# Designing a minibinder against a DUF2262 domain-containing protein

The target is a DUF2262 domain-containing protein.

Target sequence: MDRVIKSELIGVFVYEGISKAYSHKGGDIHWSLDMRDESADFNEMMKRAEKLFLCIQEFDENAKLAITDKLINYKNDFWPEYDENDESLNWDDVDAGKYDVTKEKFERAITLLDIVINDNNIYCEYDDGGLFGGHRIHVYFNNKYKLLSADI

Starting binder sequence: QLTEKEYERIKKILDKLYPILTPIEKRLLMRRRELRRRIWYVRRRGGSREEEEELKEELAEVKAQLPAAMKIFNIIYDFRRAQ

Predicted structure:
Amino acid sequence: MDRVIKSELIGVFVYEGISKAYSHKGGDIHWSLDMRDESADFNEMMKRAEKLFLCIQEFDENAKLAITDKLINYKNDFWPEYDENDESLNWDDVDAGKYDVTKEKFERAITLLDIVINDNNIYCEYDDGGLFGGHRIHVYFNNKYKLLSADI
Amino acid sequence: QLTEKEYERIKKILDKLYPILTPIEKRLLMRRRELRRRIWYVRRRGGSREEEEELKEELAEVKAQLPAAMKIFNIIYDFRRAQ
Repeated sequence: MDRVIKSELIGVFVYEGISKAYSHKGGDIHWSLDMRDESADFNEMMKRAEKLFLCIQEFDENAKLAITDKLINYKNDFWPEYDENDESLNWDDVDAGKYDVTKEKFERAITLLDIVINDNNIYCEYDDGGLFGGHRIHVYFNNKYKLLSADI
Repeated sequence: QLTEKEYERIKKILDKLYPILTPIEKRLLMRRRELRRRIWYVRRRGGSREEEEELKEELAEVKAQLPAAMKIFNIIYDFRRAQ
């Protein structure tokens, strides 16, 4: 297999021996085809990547809704928008939800950065938009684009 | 830069640690929040100084533990992002 492969839809992929993946880093979203599994079929993985690329806006919109539904309570319970060191903080206000982030704000804050096509799933990383202290959001989808997991 | 052998060794260790450490970090964060909340209510209702000081001592213990927990979490996070 050549080290450099061009997708007419996505762009140039370069094989990276240490990661055992073909990666495209020429755009705002980084794409990788994970070749670590011995059964990995490059042509099928490229077809899956190109299919997803053609519907990326719809995928991302739906993904953000699903990620938000999964993580909104974790955000508001563990990563609050108030200063943890403010000893004058009014806890009646906190309990009333004054500092809660809305689902709409959560959705607007996160940004798709990376897509990795694996044999049996799709792995994505989202920028957290500052919601989780700069930690990336690690997300898995099945091949029908349904959320399997989202974690910090 | 990690060598392939160093990466595999570290990965093996982190895969065993990750499921243990993430609940510990979450528990410490929750406990800090709850202790801060309790101290505020004790002060507001005019509770005893003894009660407030006990809560502050517990909070200080949690605050001392959090930097270590956060460092370990950040190491796992950075390792998972390495390319």

All structures and binding outcomes here are computational predictions, and none has been measured.

## Candidate 1

What happens when R44H puts a histidine in the binder's first helix?

The prediction is essentially unchanged, and the starting design stays. Neither version can be placed reliably on the target, so there are no contacts to compare.

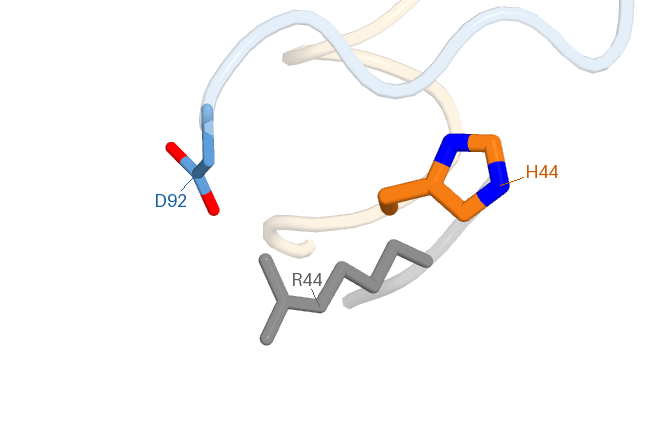
R44H is shown with target D92, with the old side chain in gray, the new one in orange and the target in blue. Dashes in these pictures mark polar contacts in a single prediction; some don't hold up in repeat predictions, and the text doesn't count them.

## Candidate 2

How does K26L/R33M/Y41V/R80Y fare, with three mutations in the first helix and one in the second?

It comes out behind the starting design in the prediction and is dropped. Three positive side chains become neutral and a tyrosine shrinks to valine, but without a dependable binding position, contacts cannot explain the decline.

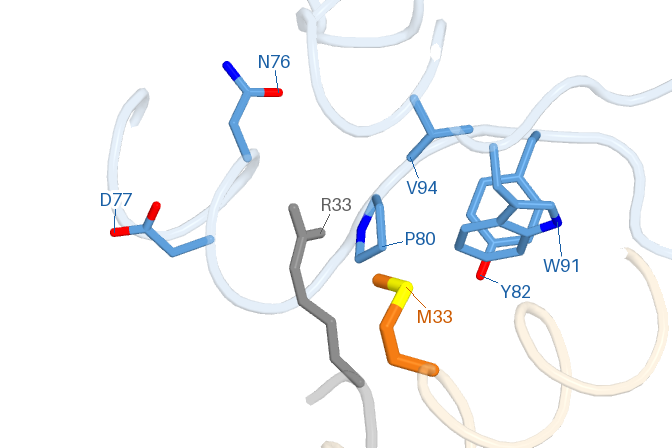
R33M is shown with target residues including D77, Y82 and W91.

## Candidate 3

What about K26M/R33V/R37I/Q83H, which makes three first-helix positions hydrophobic and changes the binder's terminal residue?

This candidate is predicted to bind more weakly, so the starting design remains. Its placement on the target is again uncertain, and no single mutation can be blamed.

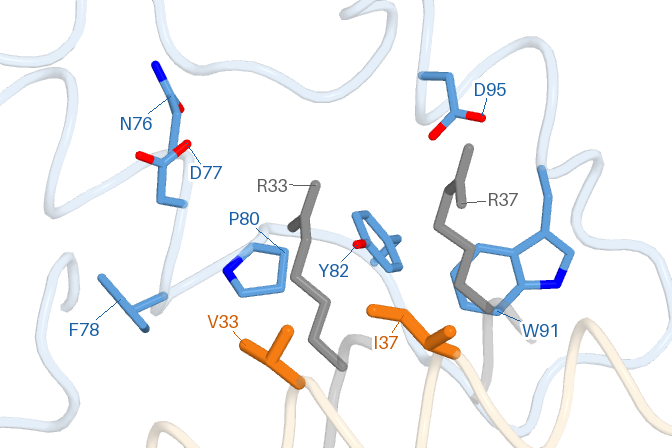
R33V and R37I are shown with target residues including D77, W91 and D95.

## Candidate 4

What does the first-helix mutation K26M do alone?

It comes out level in the prediction and is not kept. There is still no reliable complex, but the result suggests that candidate 3's decline involves its other mutations.

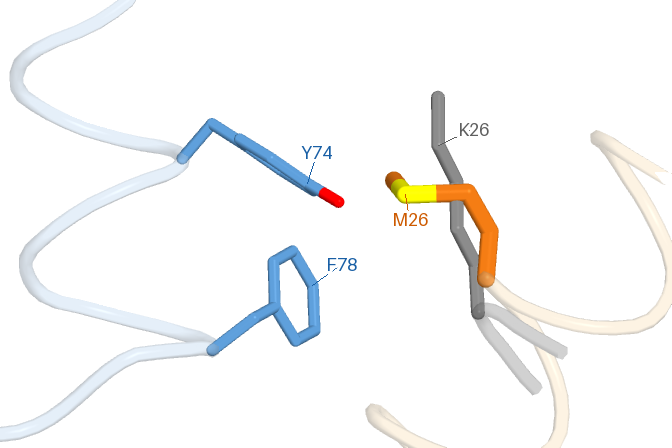
K26M is shown with target Y74 and F78.

## Candidate 5

How does R33K, an exchange of one positive side chain for another in the first helix, affect the design?

The modelled interface improves, making this the best design so far. With arginine the binder has no settled placement. With lysine it does, and binder K33 hydrogen-bonds to the backbone of target D77 while resting against target W91.

Lysine may fit because it offers a slender hydrocarbon stem to the ring and a compact donor to the backbone. Arginine's tip is bulkier, and the methionine and valine tried earlier in combinations cannot donate that bond.

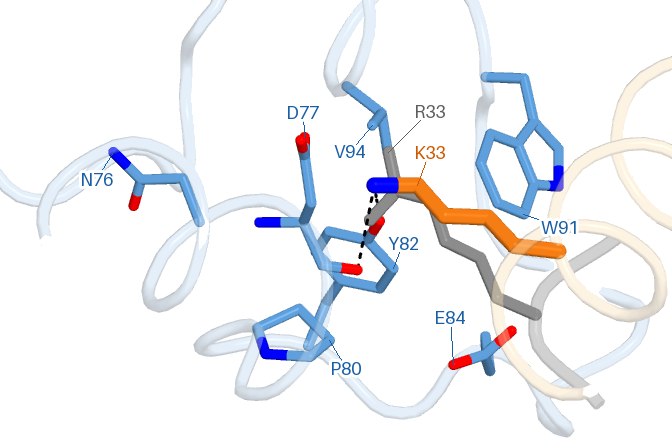
R33K is shown with target residues including D77 and W91.

## Candidate 6

What follows when Y77D replaces a ring in the second helix with a short acid?

The candidate is predicted to bind more tightly, and Y77D is carried forward with R33K. The old tyrosine lies against target H135 and I152, whereas the aspartate hydrogen-bonds to target H138.

Elsewhere, binder E25 gains contact with target H135 and binder M70 with target W79, while binder Y41 leaves target W91. A smaller polar residue may let both helices settle more favorably around the target's histidines.

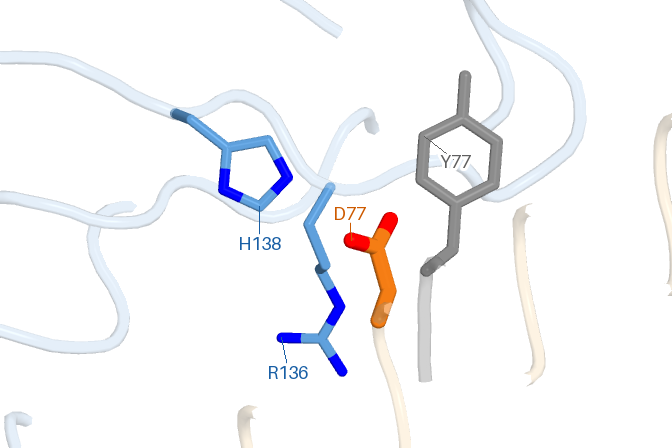
Y77D is shown with target R136 and H138, with the old binder laid onto the new pose.

## Candidate 7

How does the design respond to R36Y, which trades a charge for an aromatic ring in the first helix?

It comes out far ahead in the prediction, and R36Y joins the best design so far. The arginine forms a salt bridge with target E84 and hydrogen-bonds to the target backbone at D83, E84 and D86. The tyrosine instead nestles against target E81, Y82 and W91 and hydrogen-bonds to the backbone of Y82.

Binder R32 also changes partners, leaving target E84 to bond with the backbone of target F78 and W79, and binder R37 loses its salt bridge to target D95. Although this target loop is acidic, aromatic packing with well-placed backbone bonds appears to suit it better than the lost charge pairs.

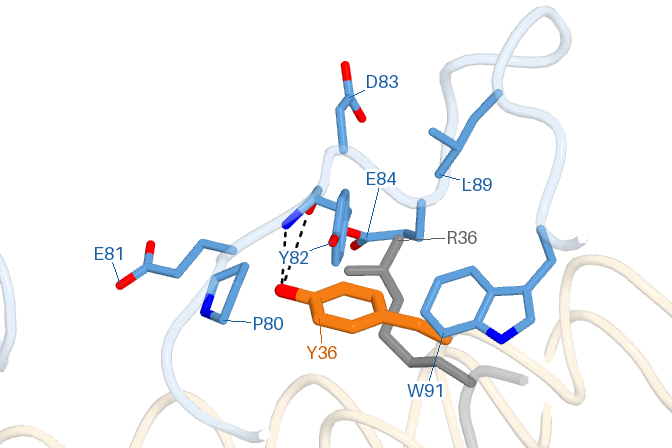
R36Y is shown with target residues including E81, Y82, E84 and W91.

## Candidate 8

What does reversing a second-helix charge with R49E do?

Predicted binding stays about the same, and the mutation is not kept. Neither side chain makes lasting contact with the target, which probably explains the indifference.

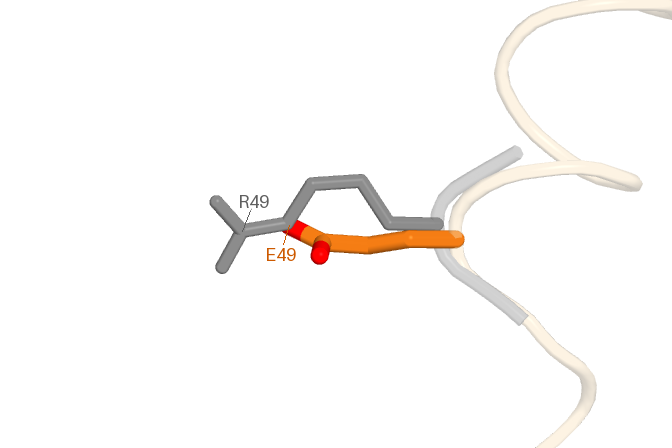
R49E is shown with no target residue close enough to draw.

## Candidate 9

What is the effect of E8N, which removes a negative charge early in the first helix?

The modelled interface holds steady, and the best design so far stands. Neither the glutamate nor the asparagine engages the target consistently.

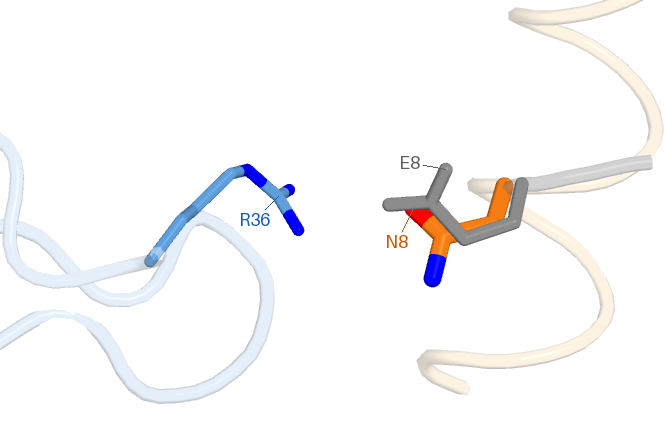
E8N is shown with the target's R36.

## Candidate 10

How does R37K/I39M/F73Y/R81I fare, with two mutations in each helix?

It falls far behind in the prediction and is discarded. Binder K37 keeps the contact with target W91 and adds a salt bridge to D95, while binder position 39 loses a marginal contact with target E84. Binder Y73 stays against target H135 and also reaches I152. Binder I81, however, only grazes target E125, where arginine forms a salt bridge.

The whole binder shifts. Its R32 loses the backbone bonds to target F78 and W79, and its E25 leaves target W79. These losses plausibly outweigh the gains, though no one mutation can be singled out.

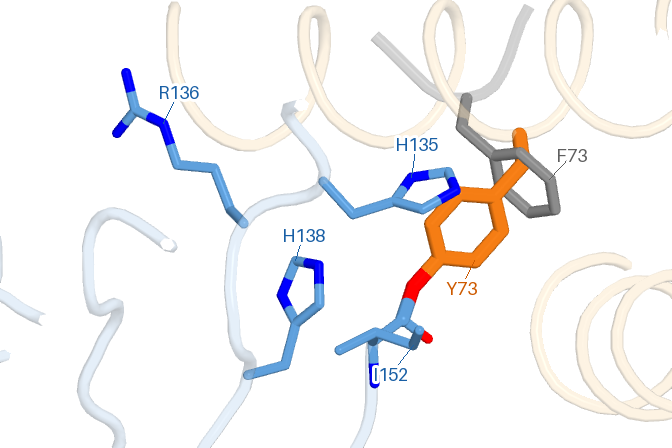
F73Y is shown with target H135, R136, H138 and I152.

## Candidate 11

What happens when Q83N shortens the side chain at the binder's end?

The prediction hardly moves, so glutamine stays. Its contact and hydrogen bond with target E16 give way to a backbone hydrogen bond from binder N83 to target S19, apparently an even trade.

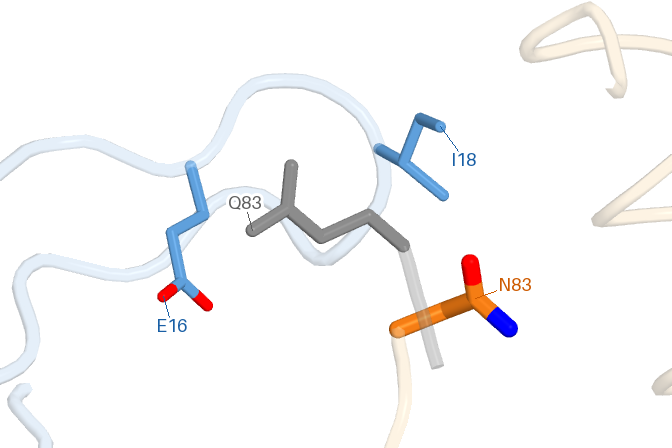
Q83N is shown with target E16 and I18.

## Candidate 12

What does E25W do by putting a large ring in place of a first-helix acid?

The modelled interface deteriorates sharply, and glutamate is retained. Binder E25 lies against target W79 and H135 and hydrogen-bonds to H135. Tryptophan touches both and adds target I152, but loses the bond.

Binder Y18 also leaves target H138, while binder R37 gains a salt bridge to target D95. The likely lesson is that extra surface does not replace a well-placed hydrogen bond here.

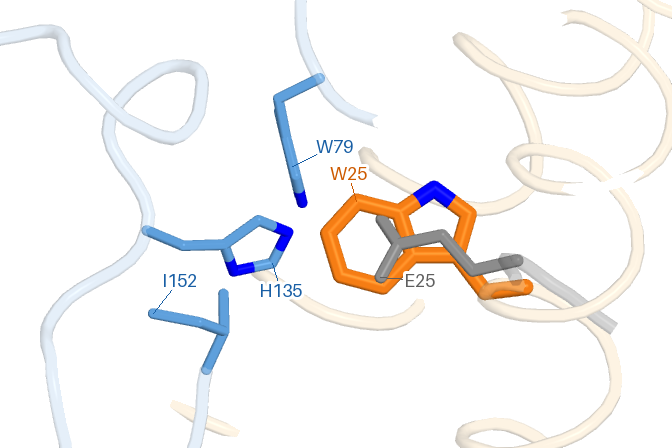
E25W is shown with target W79, H135 and I152.

## Candidate 13

Where does R32W/W40L/M70F/F73S, which alters both helices, leave the design?

It is predicted to bind far more weakly and is dropped. In the best design so far, binder R32 bonds to the target backbone from F78 to P80 and pairs with E81, and binder W40 rests on target N90 and W91. Binder M70 and F73 both meet target H135.

With all four replaced, the binder can no longer be placed reliably. Disturbing several anchors together is a plausible cause, but their separate shares are unknown.

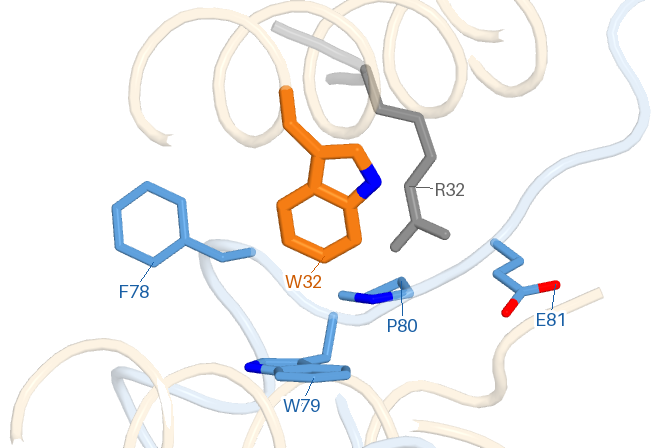
R32W is shown with target F78, W79, P80 and E81, with the variant laid onto the earlier design's pose.

## Candidate 14

What comes of K26H/M30A/Y41E/E54A, with three mutations in the first helix and one in the second?

This candidate comes out ahead in the prediction, and all four mutations are carried forward. Binder K26 touches target Y74 and F78, whereas H26 touches only F78. Binder A30 keeps methionine's contact with target F78, and binder positions 41 and 54 have no persistent contact before or after.

Binder W40 also loses a hydrogen bond to the backbone of target L89. The contacts do not explain the gain, so credit belongs to the set.

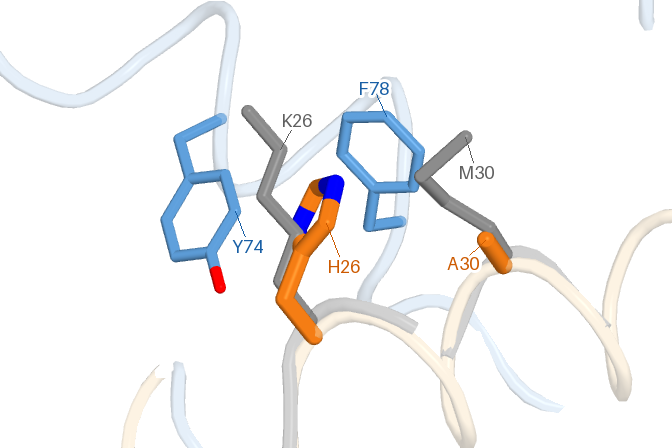
K26H and M30A are shown with target Y74 and F78.

## Candidate 15

How does L29V/R32L/W40R/D77Q fare, changing three first-helix residues and one in the second?

Predicted binding is much weaker, and the candidate is set aside. Beforehand, binder L29 sits against target W79, binder R32 holds the backbone of target F78 and W79, binder W40 covers target N90 to D92, and binder D77 bonds to target H138. Afterwards, no dependable complex emerges.

Candidate 13 also replaces binder R32 and W40, which hints that they matter, though neither is tested alone.

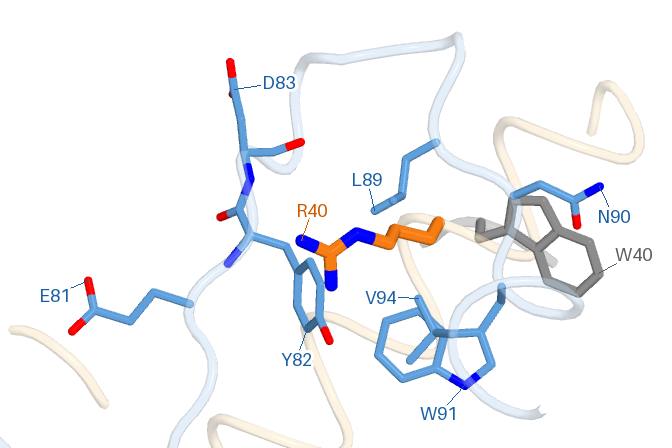
W40R is shown with target residues including L89, N90 and W91, with the variant laid onto the earlier design's pose.

## Candidate 16

What happens when F73M swaps a second-helix ring for a flexible hydrophobic chain?

The two designs are about level in the prediction, and phenylalanine stays. Methionine preserves the packing against target H135, and among other small changes binder N74 gains a hydrogen bond to that histidine. An aromatic ring seems unnecessary here.

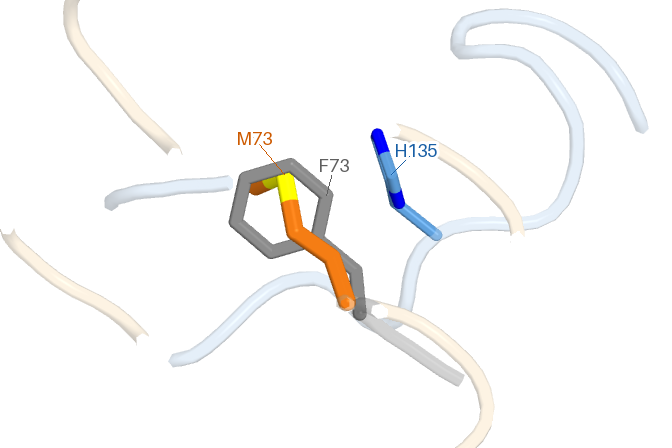
F73M is shown with target H135.

## Candidate 17

How does F73S, with a small polar side chain at the same position, compare?

The modelled interface deteriorates, so the mutation is not kept. Serine scarcely reaches target H135, and binder M70 loses contact with target G133 and G134. Binder Y18 trades packing on target H138 for a bond to the backbone of target I152.

Since methionine is tolerated, this position appears to need hydrophobic bulk. Candidate 10's tyrosine is bulky too, but its effect cannot be separated from the accompanying mutations.

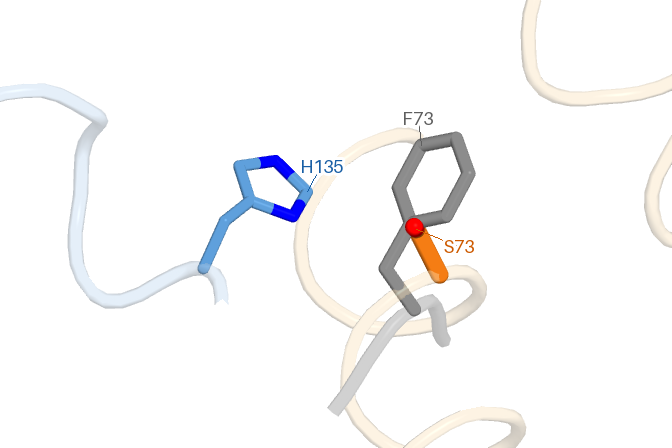
F73S is shown with target H135.

## Candidate 18

What does N74S do, one residue further along the second helix?

It leaves predicted binding much as it is, and asparagine remains. Binder N74 only brushes target G134 and H135, so serine's lack of steady contact probably costs little. Binder M70 loses packing on those target residues, and binder Y18 switches from packing to hydrogen bonding with target H138, with no clear net effect.

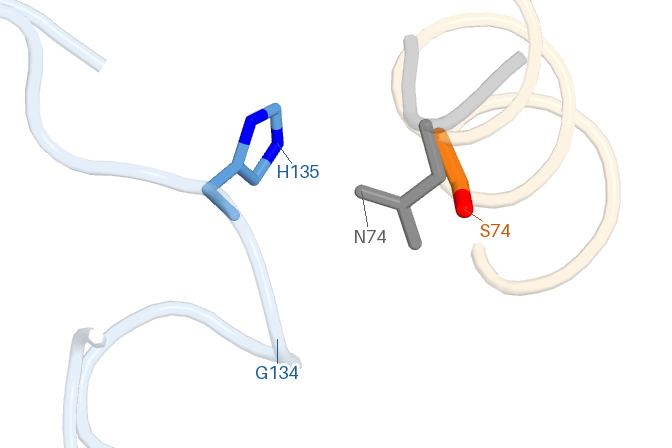
N74S is shown with target G134 and H135.

## Candidate 19

What is the result of E25V, which places a small branched hydrophobic residue in the first helix?

It comes out far behind in the prediction and is rejected. Valine still touches target W79 but loses both the packing and the hydrogen bond with H135. Binder H26 leaves target F78, and binder M70 leaves target G134.

Binder Y18 moves from target H138 to bond with H135, evidently without compensating. Both tryptophan and valine fare poorly at position 25, pointing to glutamate's polar tip more than its size.

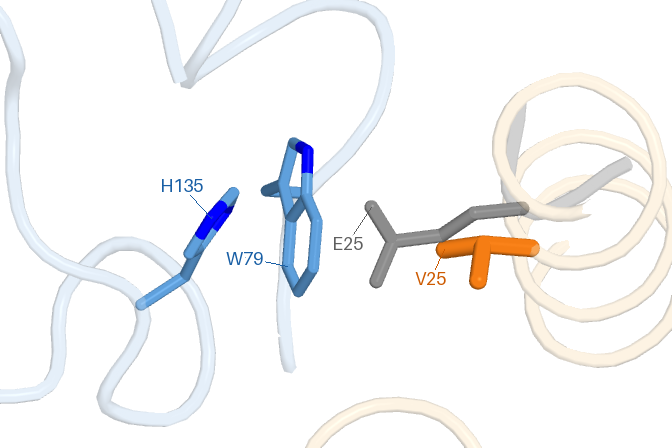
E25V is shown with target W79 and H135.

## What the predictions favor

The best design overall is candidate 14, which carries K26H/M30A/R33K/R36Y/Y41E/E54A/Y77D. It has a confidently modelled interface and comes out far ahead of the start in the prediction.

Final binder sequence: QLTEKEYERIKKILDKLYPILTPIEHRLLARRKELYRRIWEVRRRGGSREEEEALKEELAEVKAQLPAAMKIFNIIDDFRRAQ

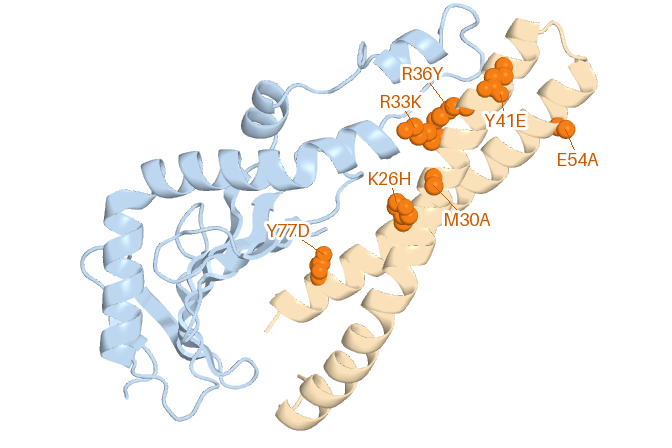
The final complex is shown with the target in pale blue, the binder in pale orange and the side chains that differ from the start as orange spheres.

Along the target's acidic, aromatic stretch from D77 to D92, the predictions favor side chains that combine packing with hydrogen bonds to the backbone. The clearest cases are lysine at binder position 33 and tyrosine at 36, both against target W91. Binder R32 adds backbone bonds, and binder L29 and W40 add hydrophobic cover, though the evidence for these comes only from contacts and combined mutations.

Around target H135 and H138, the predictions favor a hydrogen-bonding glutamate at binder position 25, aspartate over tyrosine at 77, and a sizeable hydrophobic residue, phenylalanine or methionine, at 73. Binder M70 fills in against target W79 and H135, and binder R81 pairs with target D114 and E125. The mutations tried at binder positions 8, 49, 74 and 83 make little difference on their own.

The changes to avoid, according to the predictions, are a hydrophobic replacement for binder E25, a small polar residue in place of binder F73, and replacing several anchors at once, particularly sets that include binder R32 and W40.